An antibody Fv against a DUF4286 family protein

The binder, an antibody Fv, covered a stretch of helix and the neighboring strands of a DUF4286 family protein from Flavobacteriaceae. This surface mixed nonpolar side chains with charged and polar ones. All structures and binding outcomes described here were computed predictions, and none came from an assay.

Target sequence: MQKFGYSFPIDPEKVEDWLNFVKEIKHNRSEEFSQMHARIGVYKESWYLQQRNNTYEVVVYTEAESENFMLNFKNDHSDFSNWFRAQVAKFQTIDLDTEIEMPQLVLDWNS

Starting design: VH: QVQLQESGPGLVKPSETLSLTCTVSGGSFRLQYYSWIRQPPGKGLEWIGYIFFATLNEYNPSLKSRVTISVDTSKKQFSLKLSSVTAADTAVYYCARNMGSSAPGKTEIWGQGTMVTVSS VL: QSALTQPASVSGSPGQSITISCTGTSSDVRSFDYVSWYQQHPGKAPKFMIYDVSNRASGVSNRFSGSKSGNTASLTISGLQAEDEADYYCSSELLGDTVAFGGGTKLTVL

Modelled complex:
Amino acid sequence: MQKFGYSFPIDPEKVEDWLNFVKEIKHNRSEEFSQMHARIGVYKESWYLQQRNNTYEVVVYTEAESENFMLNFKNDHSDFSNWFRAQVAKFQTIDLDTEIEMPQLVLDWNS
Amino acid sequence: QVQLQESGPGLVKPSETLSLTCTVSGGSFRLQYYSWIRQPPGKGLEWIGYIFFATLNEYNPSLKSRVTISVDTSKKQFSLKLSSVTAADTAVYYCARNMGSSAPGKTEIWGQGTMVTVSS
Amino acid sequence: QSALTQPASVSGSPGQSITISCTGTSSDVRSFDYVSWYQQHPGKAPKFMIYDVSNRASGVSNRFSGSKSGNTASLTISGLQAEDEADYYCSSELLGDTVAFGGGTKLTVL
């Protein structure tokens, strides 16, 4: 089990729409969201909305089998995953068609 | 320090809409969870719902069909509307803010409460 | 039905310790790791006392402590004082990101 932390910018004018996307997952598409995570090898994930000055980003914590979870996500072609990637592309300025370098883990503390 | 103050009519007629506003002063207003809780006279606390950043919300299932919580960021206010009220909606209404970045349930800061009576 | 059950009342004498229980009775109660406790004196707003089972809120006396066992959380007040006479409420998160309060417990100091 490996731990990953990463973030993506959110278009400041679309933060409310992004939260409606979160609400859609929670209320109507939670089972499909869970099934996608299982297929790509993700066991836990938390999303945090952070504001810094005039910018917004989602900060994500993921626990997965391996670093391949992002490639598995890009290659998952279910109707849900296609919808999910389209939503992310709409609200975030990250090009999902290119390789994303993951942040490096530099401190892993447990109680 | 952050302070919350409820305002609105203390008397509402049956079948009308109860409408309350909470004004937030001090501290940061954005990216916080804001809640409404009520307490009928001589009874316990009942959670009504929350709102986060004007959009993300959840409501008590028993009230969900009649409740709307909304935000006015420019005025640092959030509001409660409860439609089709009856005498059972007579209560002290509290607005509140949750602790830190926590999801619902850690109701740290409370307003003083305002009594709303539903009477014909 | 209430998702959280508390005794209607408890009593104790000055200097004693008392415990107030809060039991999750519904399958809708999320993990019992997110229990909070509130103190309410007559005519006043509730005061945030304990969060996440056992963490004291800022300014809360160390005479107040929280614990859990299984689906029951407990608030313990040691060195009981007259000003501790109040109503006490637990709360917990439910599935679907909603919140329930317990029915409240009236503490009488005799």

Numbering runs sequentially along each chain. H: and L: mark the binder's heavy and light chains, and unprefixed residues belong to the target. At the start, H:Phe52 packed against Leu19 and Leu49, and H:Phe53 against Val15, Glu16, Leu19 and Tyr56. Each round mutated the best design so far.

Round 1 introduced H:R30N + H:A54K. H:Arg30 had hydrogen-bonded to Tyr56, while H:Ala54 grazed Glu16. Against the target, the variant was predicted to outperform the starting design, and it was kept. Both new residues made only glancing contacts, but H:Leu31 gained packing on Tyr56. The shorter asparagine may have made room, or the lysine may have complemented Glu16's charge.

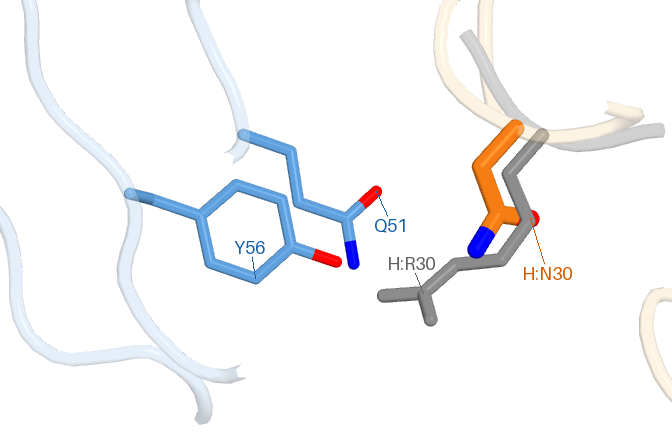
H:R30N beside Gln51 and Tyr56, with the old side chain gray, the new one orange and target residues blue. Here and below, any dashes link polar atoms that lie close in one sampled model; the discussion ignores those that don't recur across predictions.

Round 2 tried H:Y34W + H:N98Q, at positions without steady target contact. Under these mutations, predicted binding was essentially unaffected, and they were not retained. The replacements also stayed clear of the target, and salt bridges gained elsewhere brought no evident advantage.

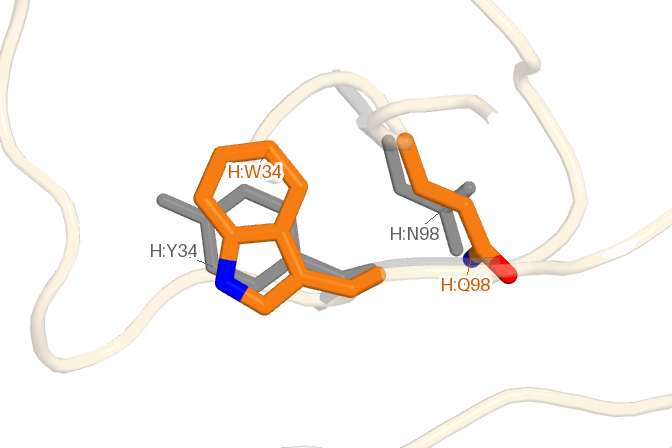
H:Y34W + H:N98Q, with no target residue close enough to be drawn.

Round 3 combined H:L56I + L:D97E. H:Leu56 had rested on Lys23, and L:Asp97 had formed a salt bridge with Lys26. The pair yielded a tighter predicted binder and was carried forward. H:Ile56 packed on Glu16 and Leu19, and the backbone of H:Thr55 hydrogen-bonded to Glu16. L:Glu97, one methylene longer than aspartate, kept the salt bridge and added a hydrogen bond to His27. Either mutation could have improved the fit.

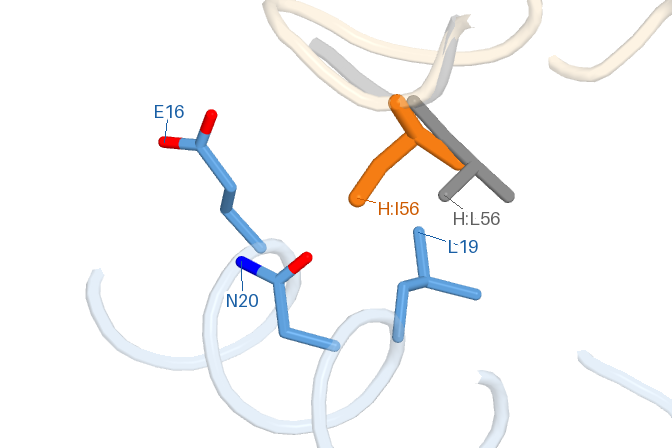
H:L56I near Glu16, Leu19 and Asn20, with the old binder laid onto the new pose.

Round 4 made H:L31K + H:F52Y + H:E58D. H:Leu31 had packed on Leu49, Gln51 and Tyr56, H:Phe52 on Leu19, and H:Glu58 had paired with Lys23. The variant was predicted to perform far worse than the best design so far, and no reliable pose emerged. Placing a charge and a hydroxyl against nonpolar surface was a plausible cause.

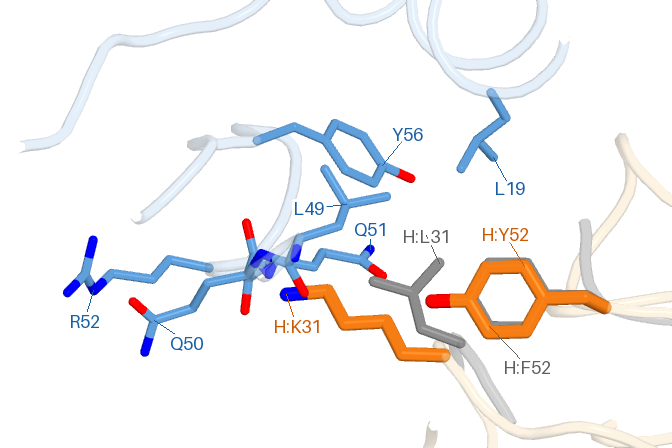
H:L31K + H:F52Y near Leu19, Leu49, Gln51 and Tyr56, with the variant laid onto the earlier pose.

Round 5 tested H:N30Y + H:I56L. H:Asn30 had by then hydrogen-bonded to Gln51, and H:Ile56 lay against Glu16 and Leu19. Modelled binding was worse. The tyrosine only brushed Gln51, the leucine shifted toward Val22 and Lys23, and H:Thr55 lost its hydrogen bonds to Glu16. Isoleucine, which branches nearer the backbone, may have seated this loop better.

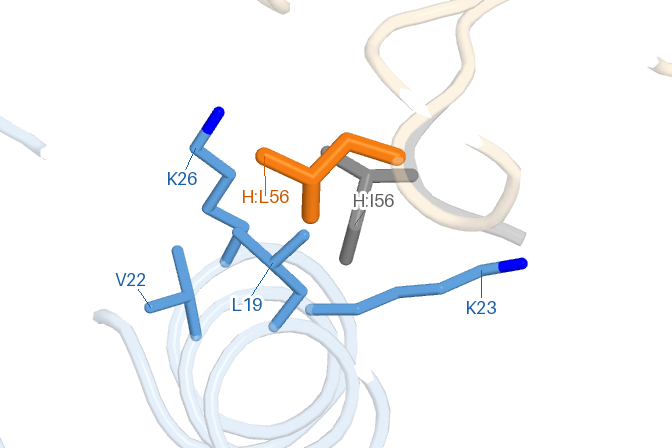
H:I56L near Leu19, Val22 and Lys23, with the old binder laid onto the new pose.

Round 6 introduced L:L95K + L:G96L. L:Leu95 had no steady contact, and L:Gly96 lay at the edge of His27. The mutations yielded a tighter predicted binder, and both were kept. L:Lys95 remained off the target, whereas L:Leu96 packed on His27. Covering that ring with a nonpolar side chain was the likelier benefit, though it was not tested alone.

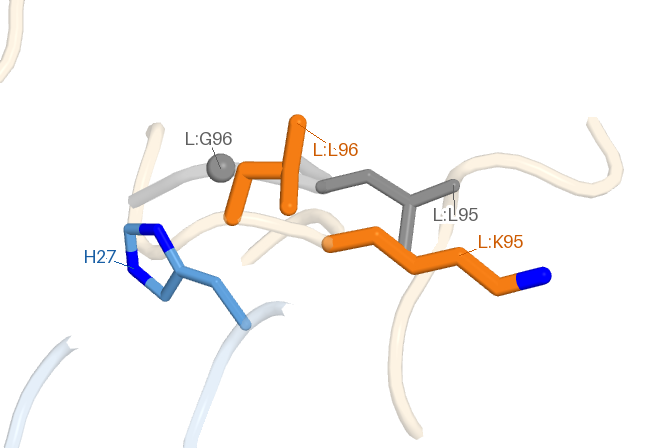
L:G96L + L:L95K near His27.

Round 7 tried H:N30S + L:E97D. H:Asn30 had bonded to Gln51, and L:Glu97 to both Lys26 and His27. The variant was predicted to perform worse. Serine scarcely reached Gln51, and aspartate held Lys26 but lost His27, suggesting that the shorter side chains fell short of their partners.

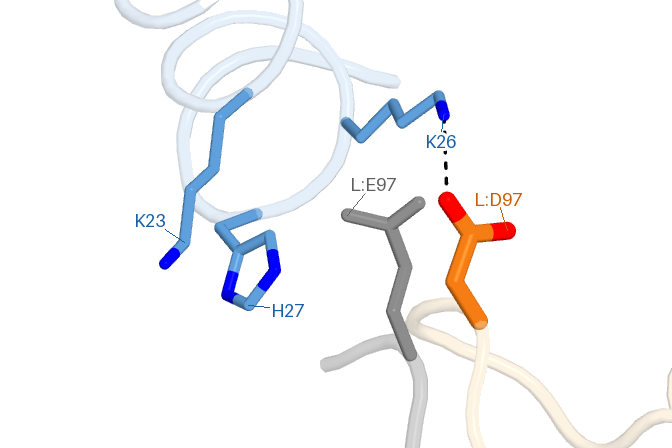
L:E97D near Lys23, Lys26 and His27.

Round 8 combined H:L31W + H:I56Q. H:Leu31 had sat against Leu49, Gln51 and Tyr56, and H:Ile56 against Glu16, Leu19 and Asn20. Computed binding was far worse, and the complex could not be placed with confidence. Tryptophan may have crowded the strands, or glutamine may have been too polar for Leu19.

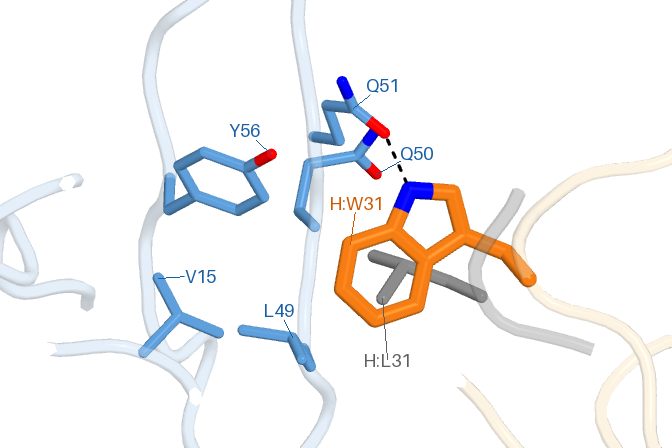
H:L31W near Leu49, Gln51 and Tyr56.

Round 9 made H:I56M + L:L96G, replacing the isoleucine on Glu16, Leu19 and Asn20 and the leucine on His27. This yielded a much looser predicted binder. Methionine retained only Leu19, glycine left His27, and H:Thr55 again lost its bonds to Glu16. Nonpolar character alone apparently did not suffice at H:56.

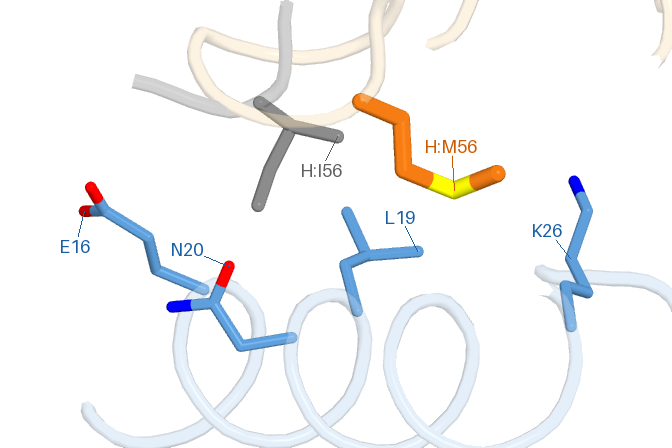
H:I56M near Glu16, Leu19 and Asn20.

Round 10 tested H:I56L + L:L96G + L:E97D, restoring three starting residues in place of those touching Glu16, Leu19, Asn20, Lys26 and His27. The variant was predicted to perform worse. H:Leu56 returned to Lys23, and both light-chain positions lost His27. The setback was smaller than in round 9, which also had the glycine, hinting that methionine had been especially costly.

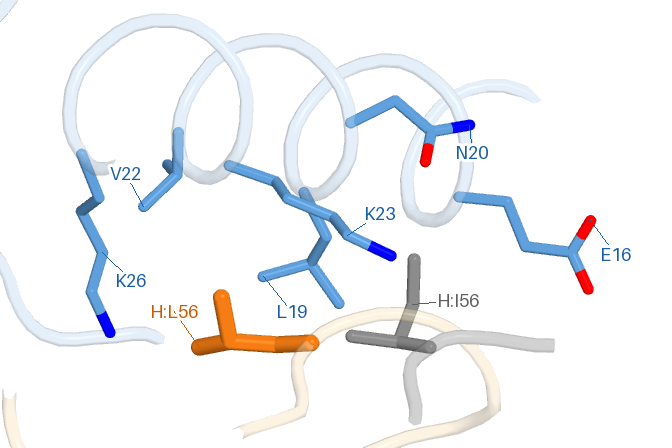
H:I56L near Glu16, Leu19 and Lys23.

Round 11 introduced H:I56K + L:E97V. The isoleucine had covered Leu19 and its neighbors, and the glutamate had bridged Lys26 and His27. Predicted binding was far worse, with no dependable pose. Lysine would have brought positive charge near Lys23 and Lys26, while valine could form no salt bridge.

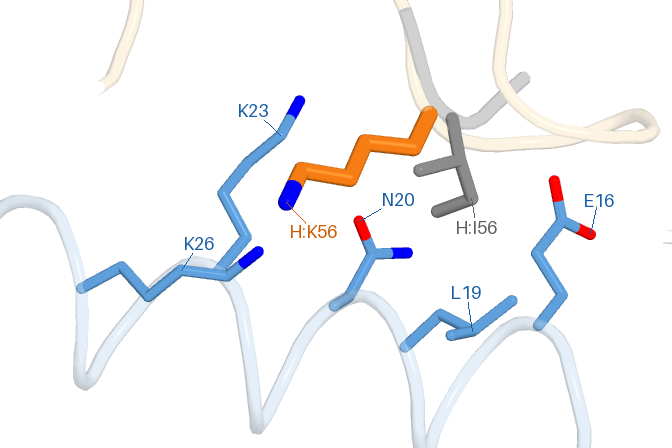
H:I56K near Leu19, Lys23 and Lys26, with the variant laid onto the earlier pose.

Round 12 tried H:N30H + H:K54E + L:L96V, whose old residues had touched Gln51, Glu16 and His27, respectively. Together they yielded a looser predicted binder. Valine still packed on His27, but histidine lost the hydrogen bond to Gln51, and H:Glu54 lay close to Glu16. Repulsion between the carboxylates probably contributed.

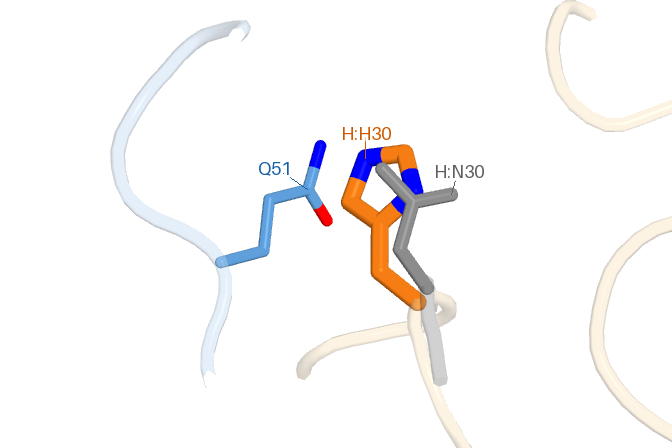
H:N30H beside Gln51.

Round 13 combined H:L31V + H:E58D. H:Leu31 had contacted Leu49, Gln51 and Tyr56, and H:Glu58 had formed a salt bridge with Lys23. The variant was predicted to perform worse. Aspartate preserved that bridge, but valine no longer reached Tyr56, and some contacts with Glu16 disappeared. Either shortening could have loosened the fit.

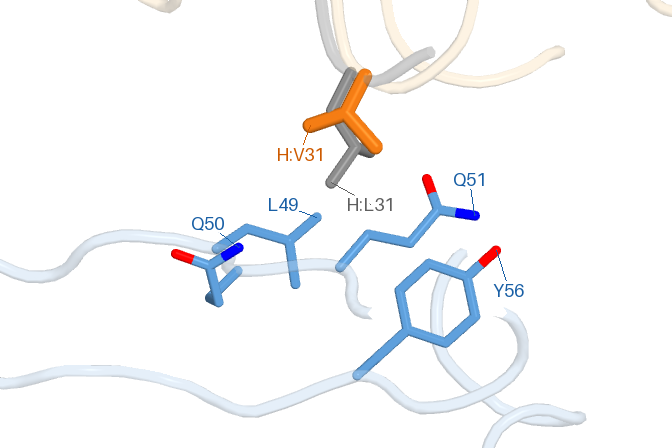
H:L31V near Leu49, Gln51 and Tyr56.

Round 14 made H:T55S + H:A103S + H:T107F. H:Thr55 had hydrogen-bonded to Glu16 through backbone and side chain, while the other two had no steady contact. Modelled binding was better, and all three were kept. Serine preserved both bonds, and the other replacements stayed off the target. H:Leu31 gained Gln50, but H:Lys54 and H:Ile56 stopped packing on Glu16. These contacts did not explain the gain.

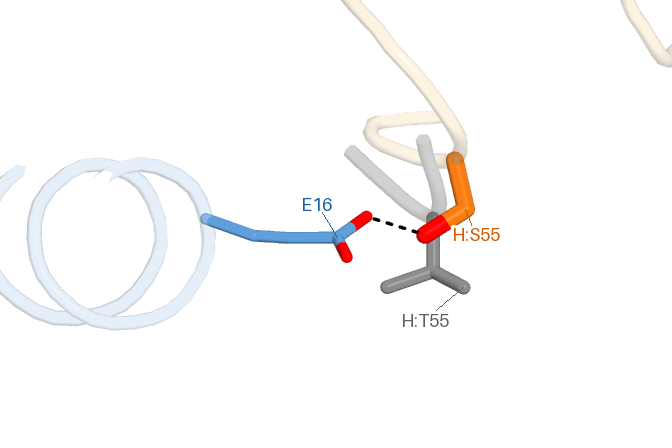
H:T55S beside Glu16.

Round 15 tested H:N30T + H:L31H + L:L96Y. H:Asn30 now only grazed Gln51, H:Leu31 packed on Leu49, Gln50 and Gln51, and L:Leu96 on His27. The mutations yielded a much looser predicted binder. Threonine made no steady contact, tyrosine kept His27, and histidine hydrogen-bonded to Gln51 but left Leu49 and Gln50. The new bond probably could not repay the lost packing.

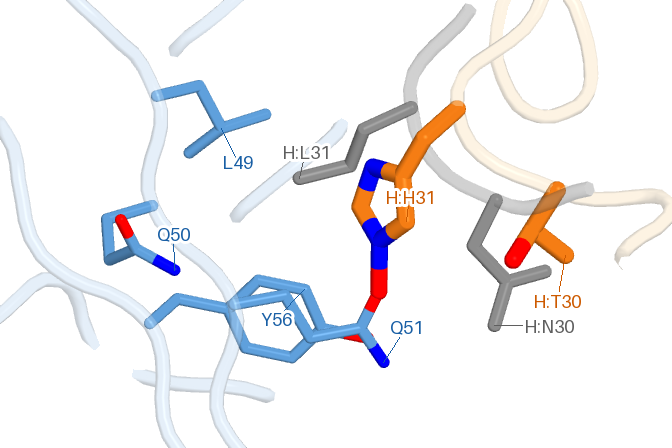
H:L31H + H:N30T near Leu49, Gln50, Gln51 and Tyr56.

The best design overall came from round 14 and carried the mutations of rounds 1, 3, 6 and 14. It was predicted to bind far better than the starting design, with a confidently modelled interface.

Final design: VH: QVQLQESGPGLVKPSETLSLTCTVSGGSFNLQYYSWIRQPPGKGLEWIGYIFFKSINEYNPSLKSRVTISVDTSKKQFSLKLSSVTAADTAVYYCARNMGSSSPGKFEIWGQGTMVTVSS VL: QSALTQPASVSGSPGQSITISCTGTSSDVRSFDYVSWYQQHPGKAPKFMIYDVSNRASGVSNRFSGSKSGNTASLTISGLQAEDEADYYCSSELKLETVAFGGGTKLTVL

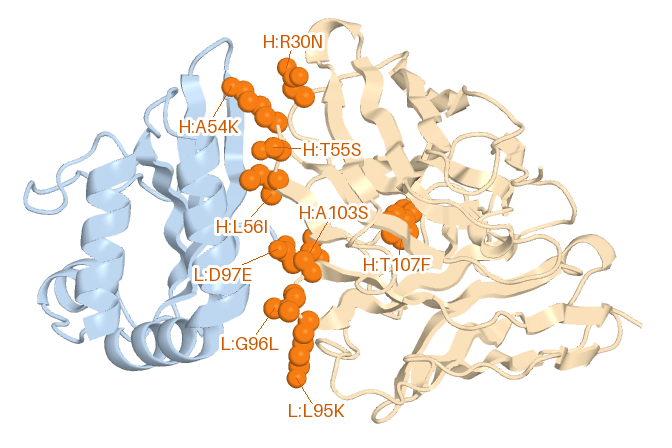
The final complex, with the target pale blue, the binder pale orange and side chains that differ from the start as orange spheres.

The predictions favored a nonpolar center over Val15, Leu19, Leu49 and Tyr56, built from leucine at H:31, phenylalanines at H:52 and H:53, and isoleucine at H:56. Around it, they favored asparagine at H:30 near Gln51, a small hydroxyl side chain at H:55 for Glu16, and glutamate at H:58 for Lys23. The light chain did best with leucine at L:96 on His27 and a glutamate at L:97 long enough to reach both Lys26 and His27.

Designs were predicted to fare worse with polar, charged or differently shaped residues at H:31 or H:56, shortened acids, glycine at L:96, or an acid at H:54 facing Glu16. Because mutations always came in groups, these preferences remained inferences from combinations.